Student: The target is an acyl carrier protein. What is its binding site like?

Tutor: It spans helices and loops, mixing hydrophobic side chains with acidic ones. The structures and outcomes here are computed predictions, plausible but never measured.

Student: The target sequence is: MSRTFTLDDLKRILLEGSGAPDGADLDGDILDTEFTDIGYDSLALLETTSRVEREYGIELDESLVGDASTPRALLDAVSAHLQAQPA

The starting antibody Fv, numbered sequentially along each chain, is: VH: QVQLQESGPGLVKPSQTLSLTCSFSGFSLSTTILVVGWIRQPSGKGLEWLAHIYSGGATYYNPSLKSRLTISKDTSKNQVSLKITSVTAADTAVYFCARGRGMFIVIDSWGQGTLVTVSS VL: DIQMTQSTSSLSASVGDRVTITCRASQSVHFFLNWYQQKPGKAVKLLIYWASNLQSGVPSRFSGSGSGTDYTLTISSLQQEDFATYFCQQASHHRITFGQGTKLEIK

Folding the sequences together gives this model.
């Protein structure tokens, strides 16, 4: 049972759902790069968050998704949700 | 305080190119996840999104007009411009400049609009 | 593109009334639905963003709700200044679209 969500997890899910945008380097330092600057749009973010919800069995709040403009912000939002699961 | 002001020709003849400029203050398109765009409203009708440009340079166009539209920005002047080629009477409308935020765009500031009439 | 439908084009009400305005999307917009107010001669004003969030400076008599394809804007006690046209806008797609508008008129 996975209780962590890492940048490598996010990269995998982005590639599975939306692929790599033209000219994007997902192996570079993307953590604080805006999703739009990496080449991902709102549809890609919705697909990614839907896959995260399915894989981790969680429901993410829309305001958390809407405010997650960078990989770091999304990682933090998902990780906080996972840590808030009942003990 | 965020302000946006549209500038345009007022009157344009059919088949010509309509050029609009949005001058804004209180923010810069050098900051992340902001967008400036254009929405128009023909007299007595609803709002129609035309185009927007993100601070990082990504552009998006209404597909029903996209072959006729060009949006561009001049970050140093705090300006965004829209060109619409081959105008007809159907392009007569009030044109609004607007600022949005986020990937799931929230339009939190609108200009007052400028009327453009396409007439012979 | 996602079509937004406001089935009621105009609505008559009196000061003090509770008013609801509806908006339906052709597919789920995942709560990314915004509401705007337009008065003649005035700039368009954001009221509600992402279904239910009240924009700063907007009176608390305005509220939003809904999910999936069906969303509502509610004015709990209508004021004189609330007579205007109201538009919904989906933000789930970067190619944003607006409803046709609902004009709220004095009864």
């Amino acid at each position: 049972m996975s209780r962590t969500f890492t940048l490598d997890d996010l990269k995998r899910i982005l590639l599975e759902g939306s692929g790599a945008p033209d000219g994007a380097d997902l192996d570079g330092d993307i953590l604080d790069t805006e999703f739009t600057d990496i080449g991902y749009d709102s549809l890609a973010l919705l697909e990614t968050t839907s896959r995260v919800e399915r894989e981790y069995g969680i429901e993410l709040d829309e305001s958390l998704v809407g405010d997650a403009s960078t990989p770091r912000a999304l990682l933090d939002a998902v990780s906080a949700h996972l840590q808030a699961q009942p003990a | 305080q965020v302000q946006l002001q549209e500038s345009g020709p007022g009157l344009v003849k059919p088949s010509q190119t309509l050029s609009l400029t949005c001058s804004f203050s209180g923010f810069s398109l050098s900051t992340t996840i902001l967008v400036v765009g254009w929405i128009r409203q023909p007299s007595g009708k609803g709002l129609e999104w035309l185009a927007h440009i993100y601070s990082g340079g990504a552009t998006y166009y209404n597909p029903s007009l996209k072959s006729r539209l060009t949006i561009s920005k001049d970050t140093s002047k705090n300006q965004v411009s829209l060109k619409i080629t081959s105008v007809t009477a159907a392009d007569t409308a009030v044109y609004f400049c607007a600022r949005g935020r986020g990937m799931f765009i929230v339009i939190d500031s609108w200009g007052q609009g400028t009327l453009v009439t396409v007439s012979s | 593109d996602i079509q937004m439908t406001q089935s009621t084009s105009s609505l008559s009400a009196s000061v003090g009334d509770r008013v609801t305005i509806t908006c339906r999307a052709s597919q789920s917009v995942h709560f990314f639905l915004n509401w705007y107010q337009q008065k003649p001669g005035k700039a368009v004003k954001l009221l509600i963003y992402w279904a239910s969030n009240l924009q700063s400076g907007v009176p608390s008599r305005f509220s939003g709700s809904g999910s999936g394809t069906d969303y509502t804007l509610t004015i709990s006690s209508l004021q004189q200044e609330d007579f205007a046209t109201y538009f919904c806008q989906q933000a789930s797609h970067h190619r944003i679209t607006f409803g046709q508008g609902t004009k709220l008129e004095i009864k």

Heavy-chain Tyr54 rests against target Thr36. What would you expect from Y54I?

Tutor: Expect much weaker binding, likely. No reliable pose emerges. Branched isoleucine may be a poor substitute for a flat ring against Thr36.

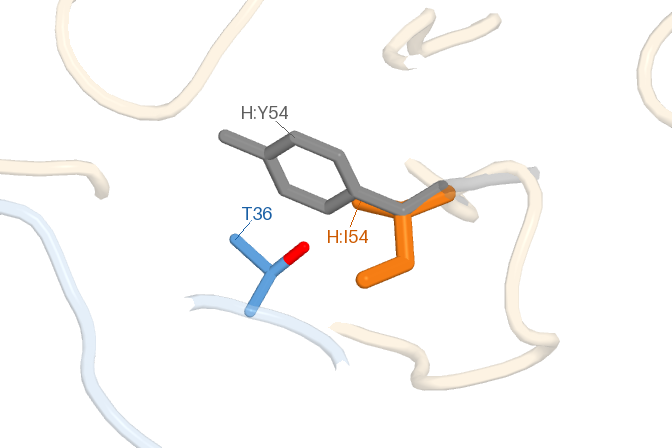
Heavy-chain Y54I is overlaid on the earlier pose near target Thr36, with the old side chain gray, the new one orange and target residues blue. Only one of the repeated predictions is pictured each time, with dashes for its possible hydrogen bonds; the description keeps to bonds found in a majority of the models.

Student: Heavy-chain Gly56 grazes target Asp37, and heavy-chain Phe104 contacts Ser42, Leu45, Leu46, Val65 and Gly66. Light-chain Trp50 meets target Ser63, Gly66 and Asp67. Hypothetically, would heavy-chain G56E/F104S with light-chain W50H make binding worse or better?

Tutor: Far worse, by prediction, with no dependable placement. Lost aromatic surface or added charge near Asp37 could contribute, but this variant cannot separate them.

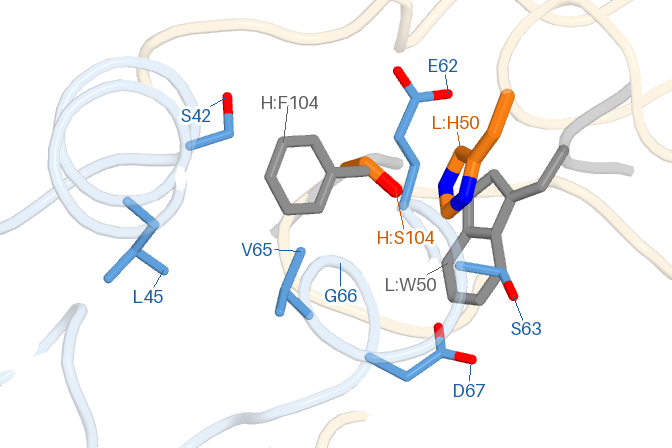
Heavy-chain F104S and light-chain W50H appear with target Ser42, Leu45, Glu62, Ser63, Val65, Gly66 and Asp67.

Student: The backbone of light-chain Ser92 hydrogen-bonds to target Ser42. Does the S92V variant still hold on as well?

Tutor: Yes, and it is predicted to hold better, so it becomes the template. The backbone bond persists, while light-chain Phe32 loses contact with target Leu46. Valine may suit the nearby target leucines, though no new contact explains the gain.

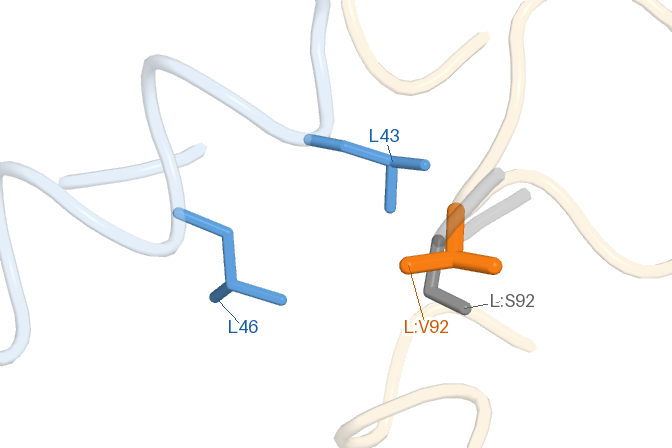
Light-chain S92V is shown beside target Leu43 and Leu46.

Student: What would you expect if light-chain Val92, with that backbone bond, were changed by V92D?

Tutor: Expect far weaker binding, with no trustworthy pose. A negative charge is probably unwelcome near leucines on an already acidic target.

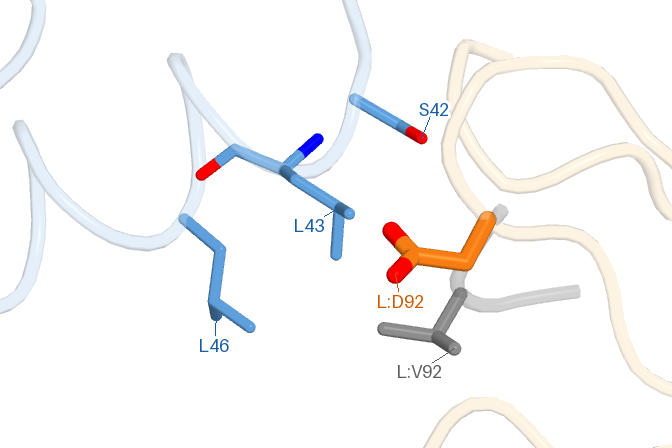
Light-chain V92D is overlaid on the earlier pose near target Ser42, Leu43 and Leu46.

Student: Heavy-chain Phe104 now touches target Ser42, Leu45, Val65 and Gly66. Would F104S alone make binding worse or better?

Tutor: Much worse, as modelled, and the binder has no settled position. Small, polar serine presumably cannot cover the hydrophobic patch beneath this CDR-H3 ring.

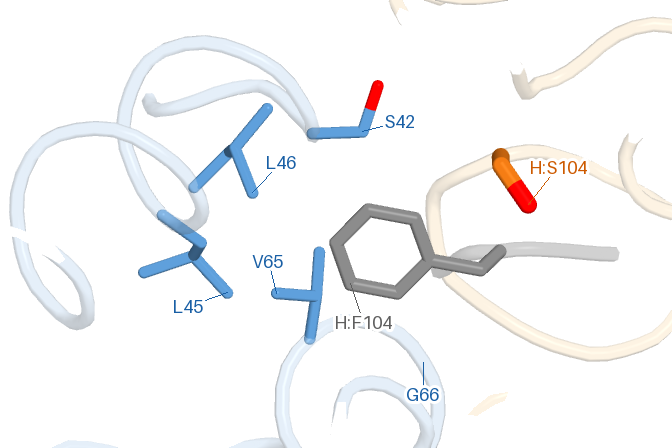
Heavy-chain F104S appears with target Ser42, Leu45, Leu46, Val65 and Gly66.

Student: Heavy-chain Gly56, in CDR-H2, only brushes target Asp37. Does the G56I variant hold on as well as the template?

Tutor: No, its predicted hold is far weaker, with no convincing pose. There may be no room for a side chain, or the loop may need glycine's flexibility.

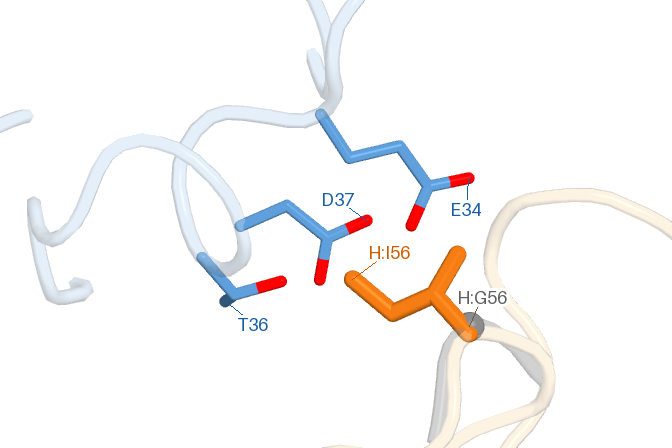
Heavy-chain G56I is overlaid on the earlier pose near target Glu34, Thr36 and Asp37.

Student: Heavy-chain Met103 nestles against target Phe35, Thr36, Asp41 and Leu45. What would you expect from M103Y?

Tutor: Expect much weaker binding, likely. The complex cannot be placed reliably. Flexible methionine probably follows a contour that a rigid tyrosine ring cannot.

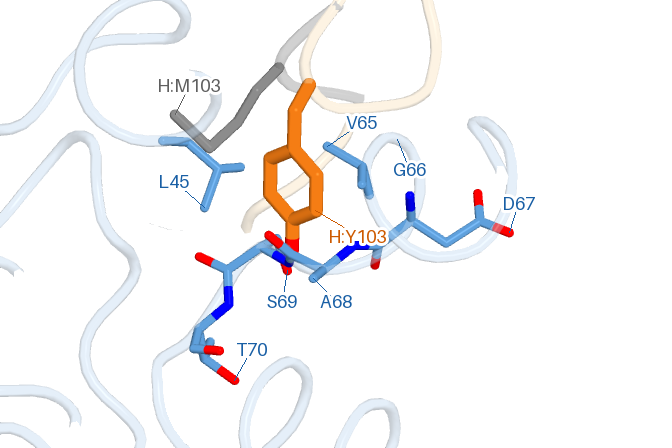
Heavy-chain M103Y is overlaid on the earlier pose near target Leu45 and Val65 through Thr70.

Student: Light-chain His30 touches target Leu46, and light-chain Phe32 touches Glu62, Val65 and Gly66. Would light-chain H30N/F32N, with heavy-chain M103T at that same methionine, make binding worse or better?

Tutor: Far worse, by prediction, leaving the pose uncertain. All three side chains become smaller and polar, which likely strips away packing, but none can be blamed individually.

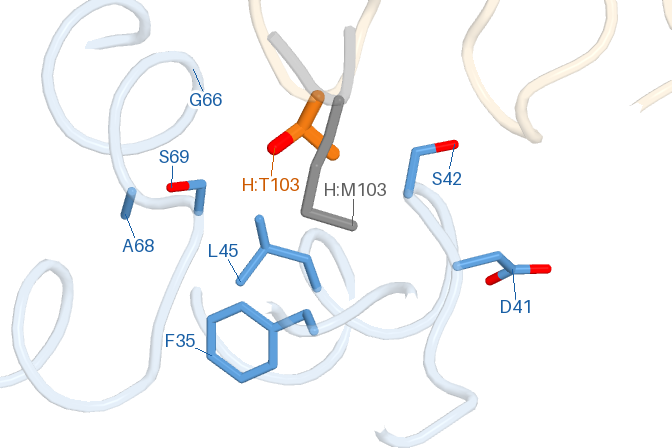
Heavy-chain M103T is overlaid on the earlier pose near target Phe35, Asp41, Ser42, Leu45, Gly66, Ala68 and Ser69.

Student: In the template, light-chain His94 only skims target Asp41 and Ser42. Does the H94Q variant still hold on as well?

Tutor: Yes, and even better in the prediction, making it the new template. Gln94 packs against both residues and hydrogen-bonds to Ser42, through its own backbone and from its side chain to the serine's backbone. Heavy-chain Ile33 also gains a backbone bond to target Glu34. The flexible amide probably reaches where the ring cannot.

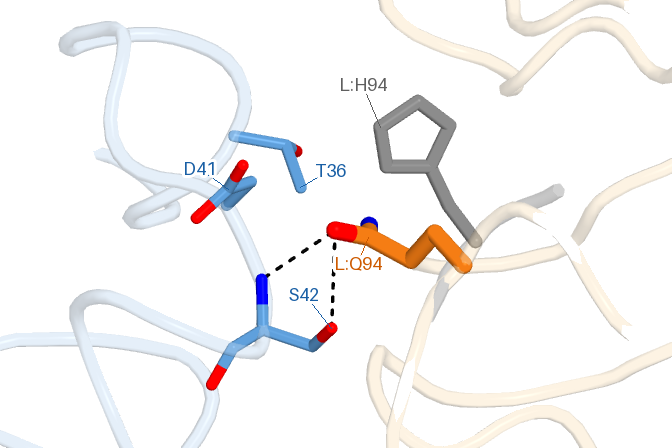
Light-chain H94Q appears with target Thr36, Asp41 and Ser42.

Student: Heavy-chain Phe104 here covers target Ser42, Leu45, Leu46, Val65 and Gly66. What would you expect from F104Y?

Tutor: Expect weaker binding, likely. Tyrosine hydrogen-bonds to the backbones of Ser42 and Leu46 but stops packing against Leu46 and Val65. Heavy-chain Ile33 loses its bond to target Glu34, heavy-chain Met103 its contact with Ser42, and light-chain Phe32 its contact with Val65. Accommodating the hydroxyl seems to cost more than it returns.

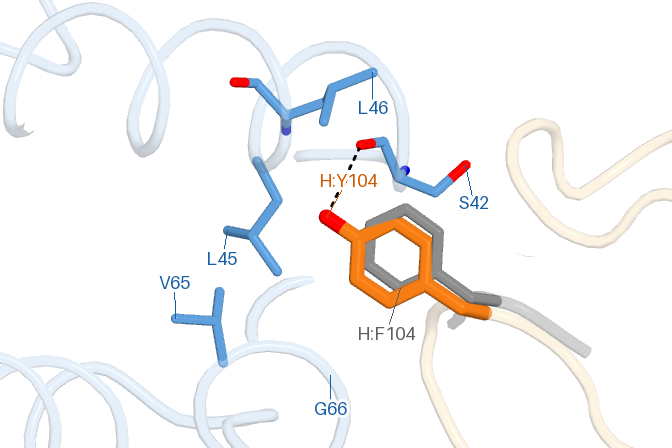
Heavy-chain F104Y is shown with target Ser42, Leu45, Leu46, Val65 and Gly66.

Student: Light-chain Trp50, in CDR-L2, lies across target Ser63, Gly66 and Asp67. Hypothetically, would W50N make binding worse or better?

Tutor: Far worse, as computed, with no credible pose. Target Gly66 leaves backbone exposed, which a broad ring probably covers much better than asparagine does.

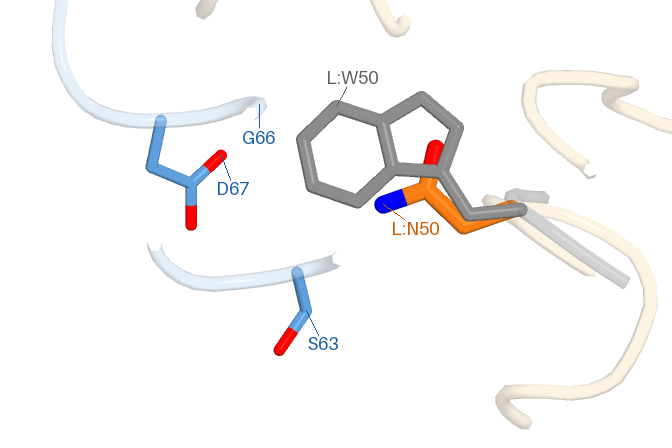
Light-chain W50N appears with target Ser63, Gly66 and Asp67.

Student: Light-chain Phe32, in CDR-L1, meets target Glu62, Val65 and Gly66. Does the F32L variant hold on as well?

Tutor: No, it is predicted to hold far less well, and its placement is unclear. Leucine is also hydrophobic, so the ring's shape or reach likely matters.

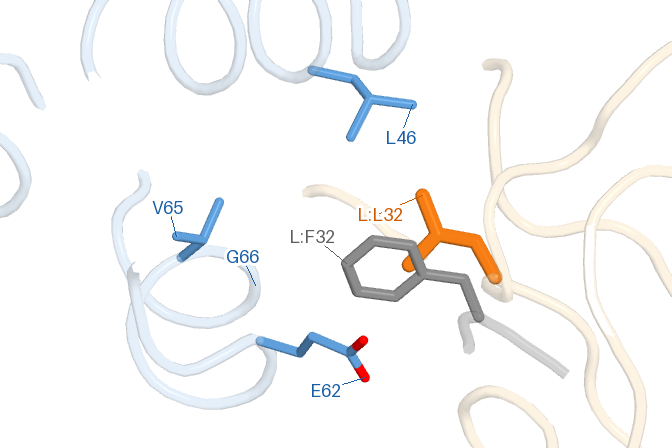
Light-chain F32L is shown with target Leu46, Glu62, Val65 and Gly66.

Student: What would you expect from heavy-chain G56Y, at the glycine that grazes target Asp37?

Tutor: Expect much weaker binding, without a reliable pose. An aromatic side chain fares like the branched one, consistent with tight space or a backbone shape that favors glycine.

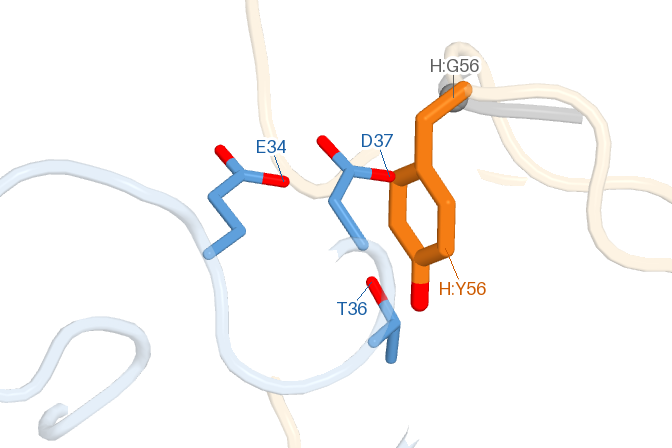
Heavy-chain G56Y is overlaid on the earlier pose near target Glu34, Thr36 and Asp37.

Student: Light-chain Gln94 contacts target Asp41 and hydrogen-bonds with Ser42. Would Q94L make binding worse or better?

Tutor: Far worse, by prediction. Leucine keeps the packing and the bond from its own backbone, but its side chain cannot bond to Ser42's backbone. This polar spot probably prefers a polar partner.

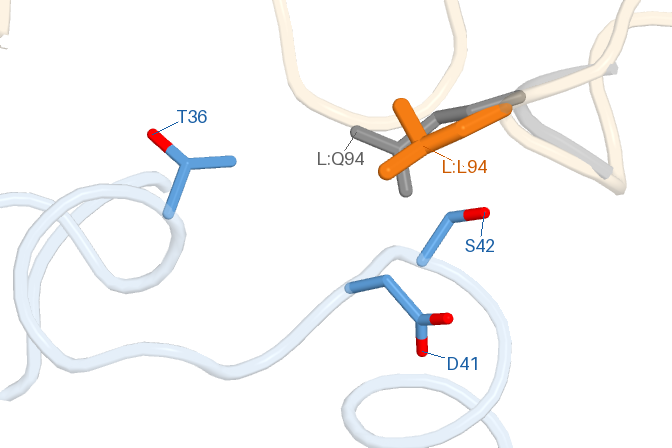
Light-chain Q94L appears with target Thr36, Asp41 and Ser42.

Student: Light-chain His93, in CDR-L3, leans on target Leu43. Does the H93S variant still hold on as well?

Tutor: Yes, and better as modelled, so it becomes the template. Serine only brushes target Ser42 and Leu43. Heavy-chain Met103 loses contact with Ser42, and light-chain Gln94 loses its Asp41 packing and its bond to Ser42's backbone. These losses do not explain the gain, but they suggest that this bond is not glutamine's whole advantage.

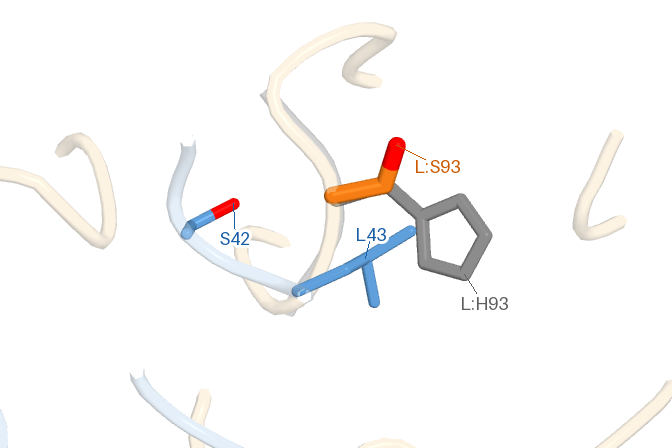
Light-chain H93S is shown beside target Ser42 and Leu43.

Student: Heavy-chain Ile33 touches target Glu34 and Ser69, heavy-chain Phe104 covers the patch around target Leu45, and light-chain Phe31 touches target Glu62. What would you expect from heavy-chain I33G/F104W with light-chain F31S?

Tutor: Expect stronger binding, probably, and this becomes the template. Heavy-chain Trp104 hydrogen-bonds to target Ser42's backbone and packs against Ser42, Leu45, Leu46 and Gly66. Light-chain Ser31 still meets Glu62. Target Glu34 gains hydrogen bonds from heavy-chain Ser55 and the backbones of heavy-chain Gly33 and Gly56, plus packing from heavy-chain Thr32.

Meanwhile, heavy-chain Tyr60 leaves target Asp41, and light-chain Phe32 and Trp50 leave target Val65 and Ser63, respectively. Removing isoleucine may let Glu34 settle in, and tryptophan may combine bonding with broad packing, but no substitution is isolated here.

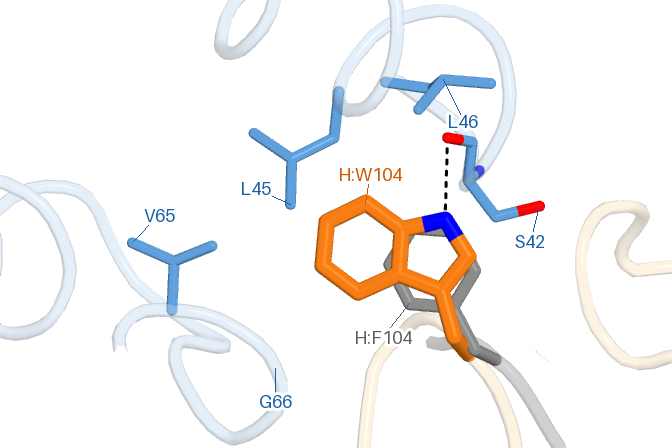
Heavy-chain F104W appears with target Ser42, Leu45, Leu46, Val65 and Gly66.

Student: Heavy-chain Ser55 hydrogen-bonds to target Glu34. Hypothetically, would S55N make binding worse or better?

Tutor: Neither, as predicted binding is about the same, and the template keeps serine. Asparagine packs against Glu34 without the hydrogen bond, so the neighboring backbone bonds may suffice.

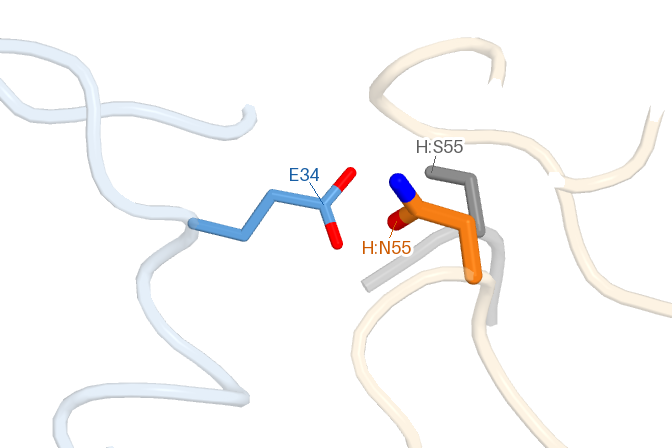
Heavy-chain S55N is shown beside target Glu34.

Student: Which design comes out best overall?

Tutor: The one carrying heavy-chain I33G/F104W and light-chain F31S/S92V/H93S/H94Q. It is predicted to bind far better than the start, with a confidently modelled interface.

Its sequence is: VH: QVQLQESGPGLVKPSQTLSLTCSFSGFSLSTTGLVVGWIRQPSGKGLEWLAHIYSGGATYYNPSLKSRLTISKDTSKNQVSLKITSVTAADTAVYFCARGRGMWIVIDSWGQGTLVTVSS VL: DIQMTQSTSSLSASVGDRVTITCRASQSVHSFLNWYQQKPGKAVKLLIYWASNLQSGVPSRFSGSGSGTDYTLTISSLQQEDFATYFCQQAVSQRITFGQGTKLEIK

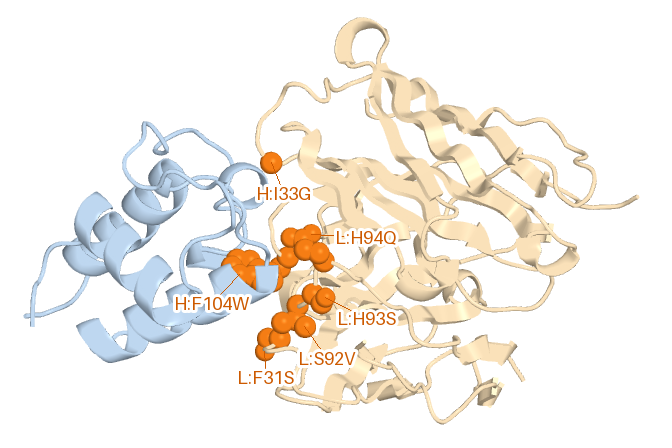
The whole final complex shows the target in pale blue and the binder in pale orange, with side chains that differ from the start as orange spheres.

Student: So what does this target want from a binder?

Tutor: The predictions favor a hydrophobic center around target Leu45, with flexible methionine at heavy-chain 103 and phenylalanine or tryptophan at 104. They also favor aromatic rings around it: heavy-chain Tyr54 against target Thr36, and light-chain Phe32 and Trp50 near target Glu62 and Gly66. Near target Ser42, they prefer light-chain valine at 92, small serine at 93 and polar glutamine at 94.

The best model also surrounds target Glu34 with hydrogen bonds and pairs heavy-chain Arg101 with target Asp67 in a salt bridge, though no variant probes that pairing.

The predictions argue against bulk at heavy-chain Gly56, tyrosine at heavy-chain 103 or 104, negative charge at light-chain 92, leucine at light-chain 94, and trading those key rings for smaller side chains.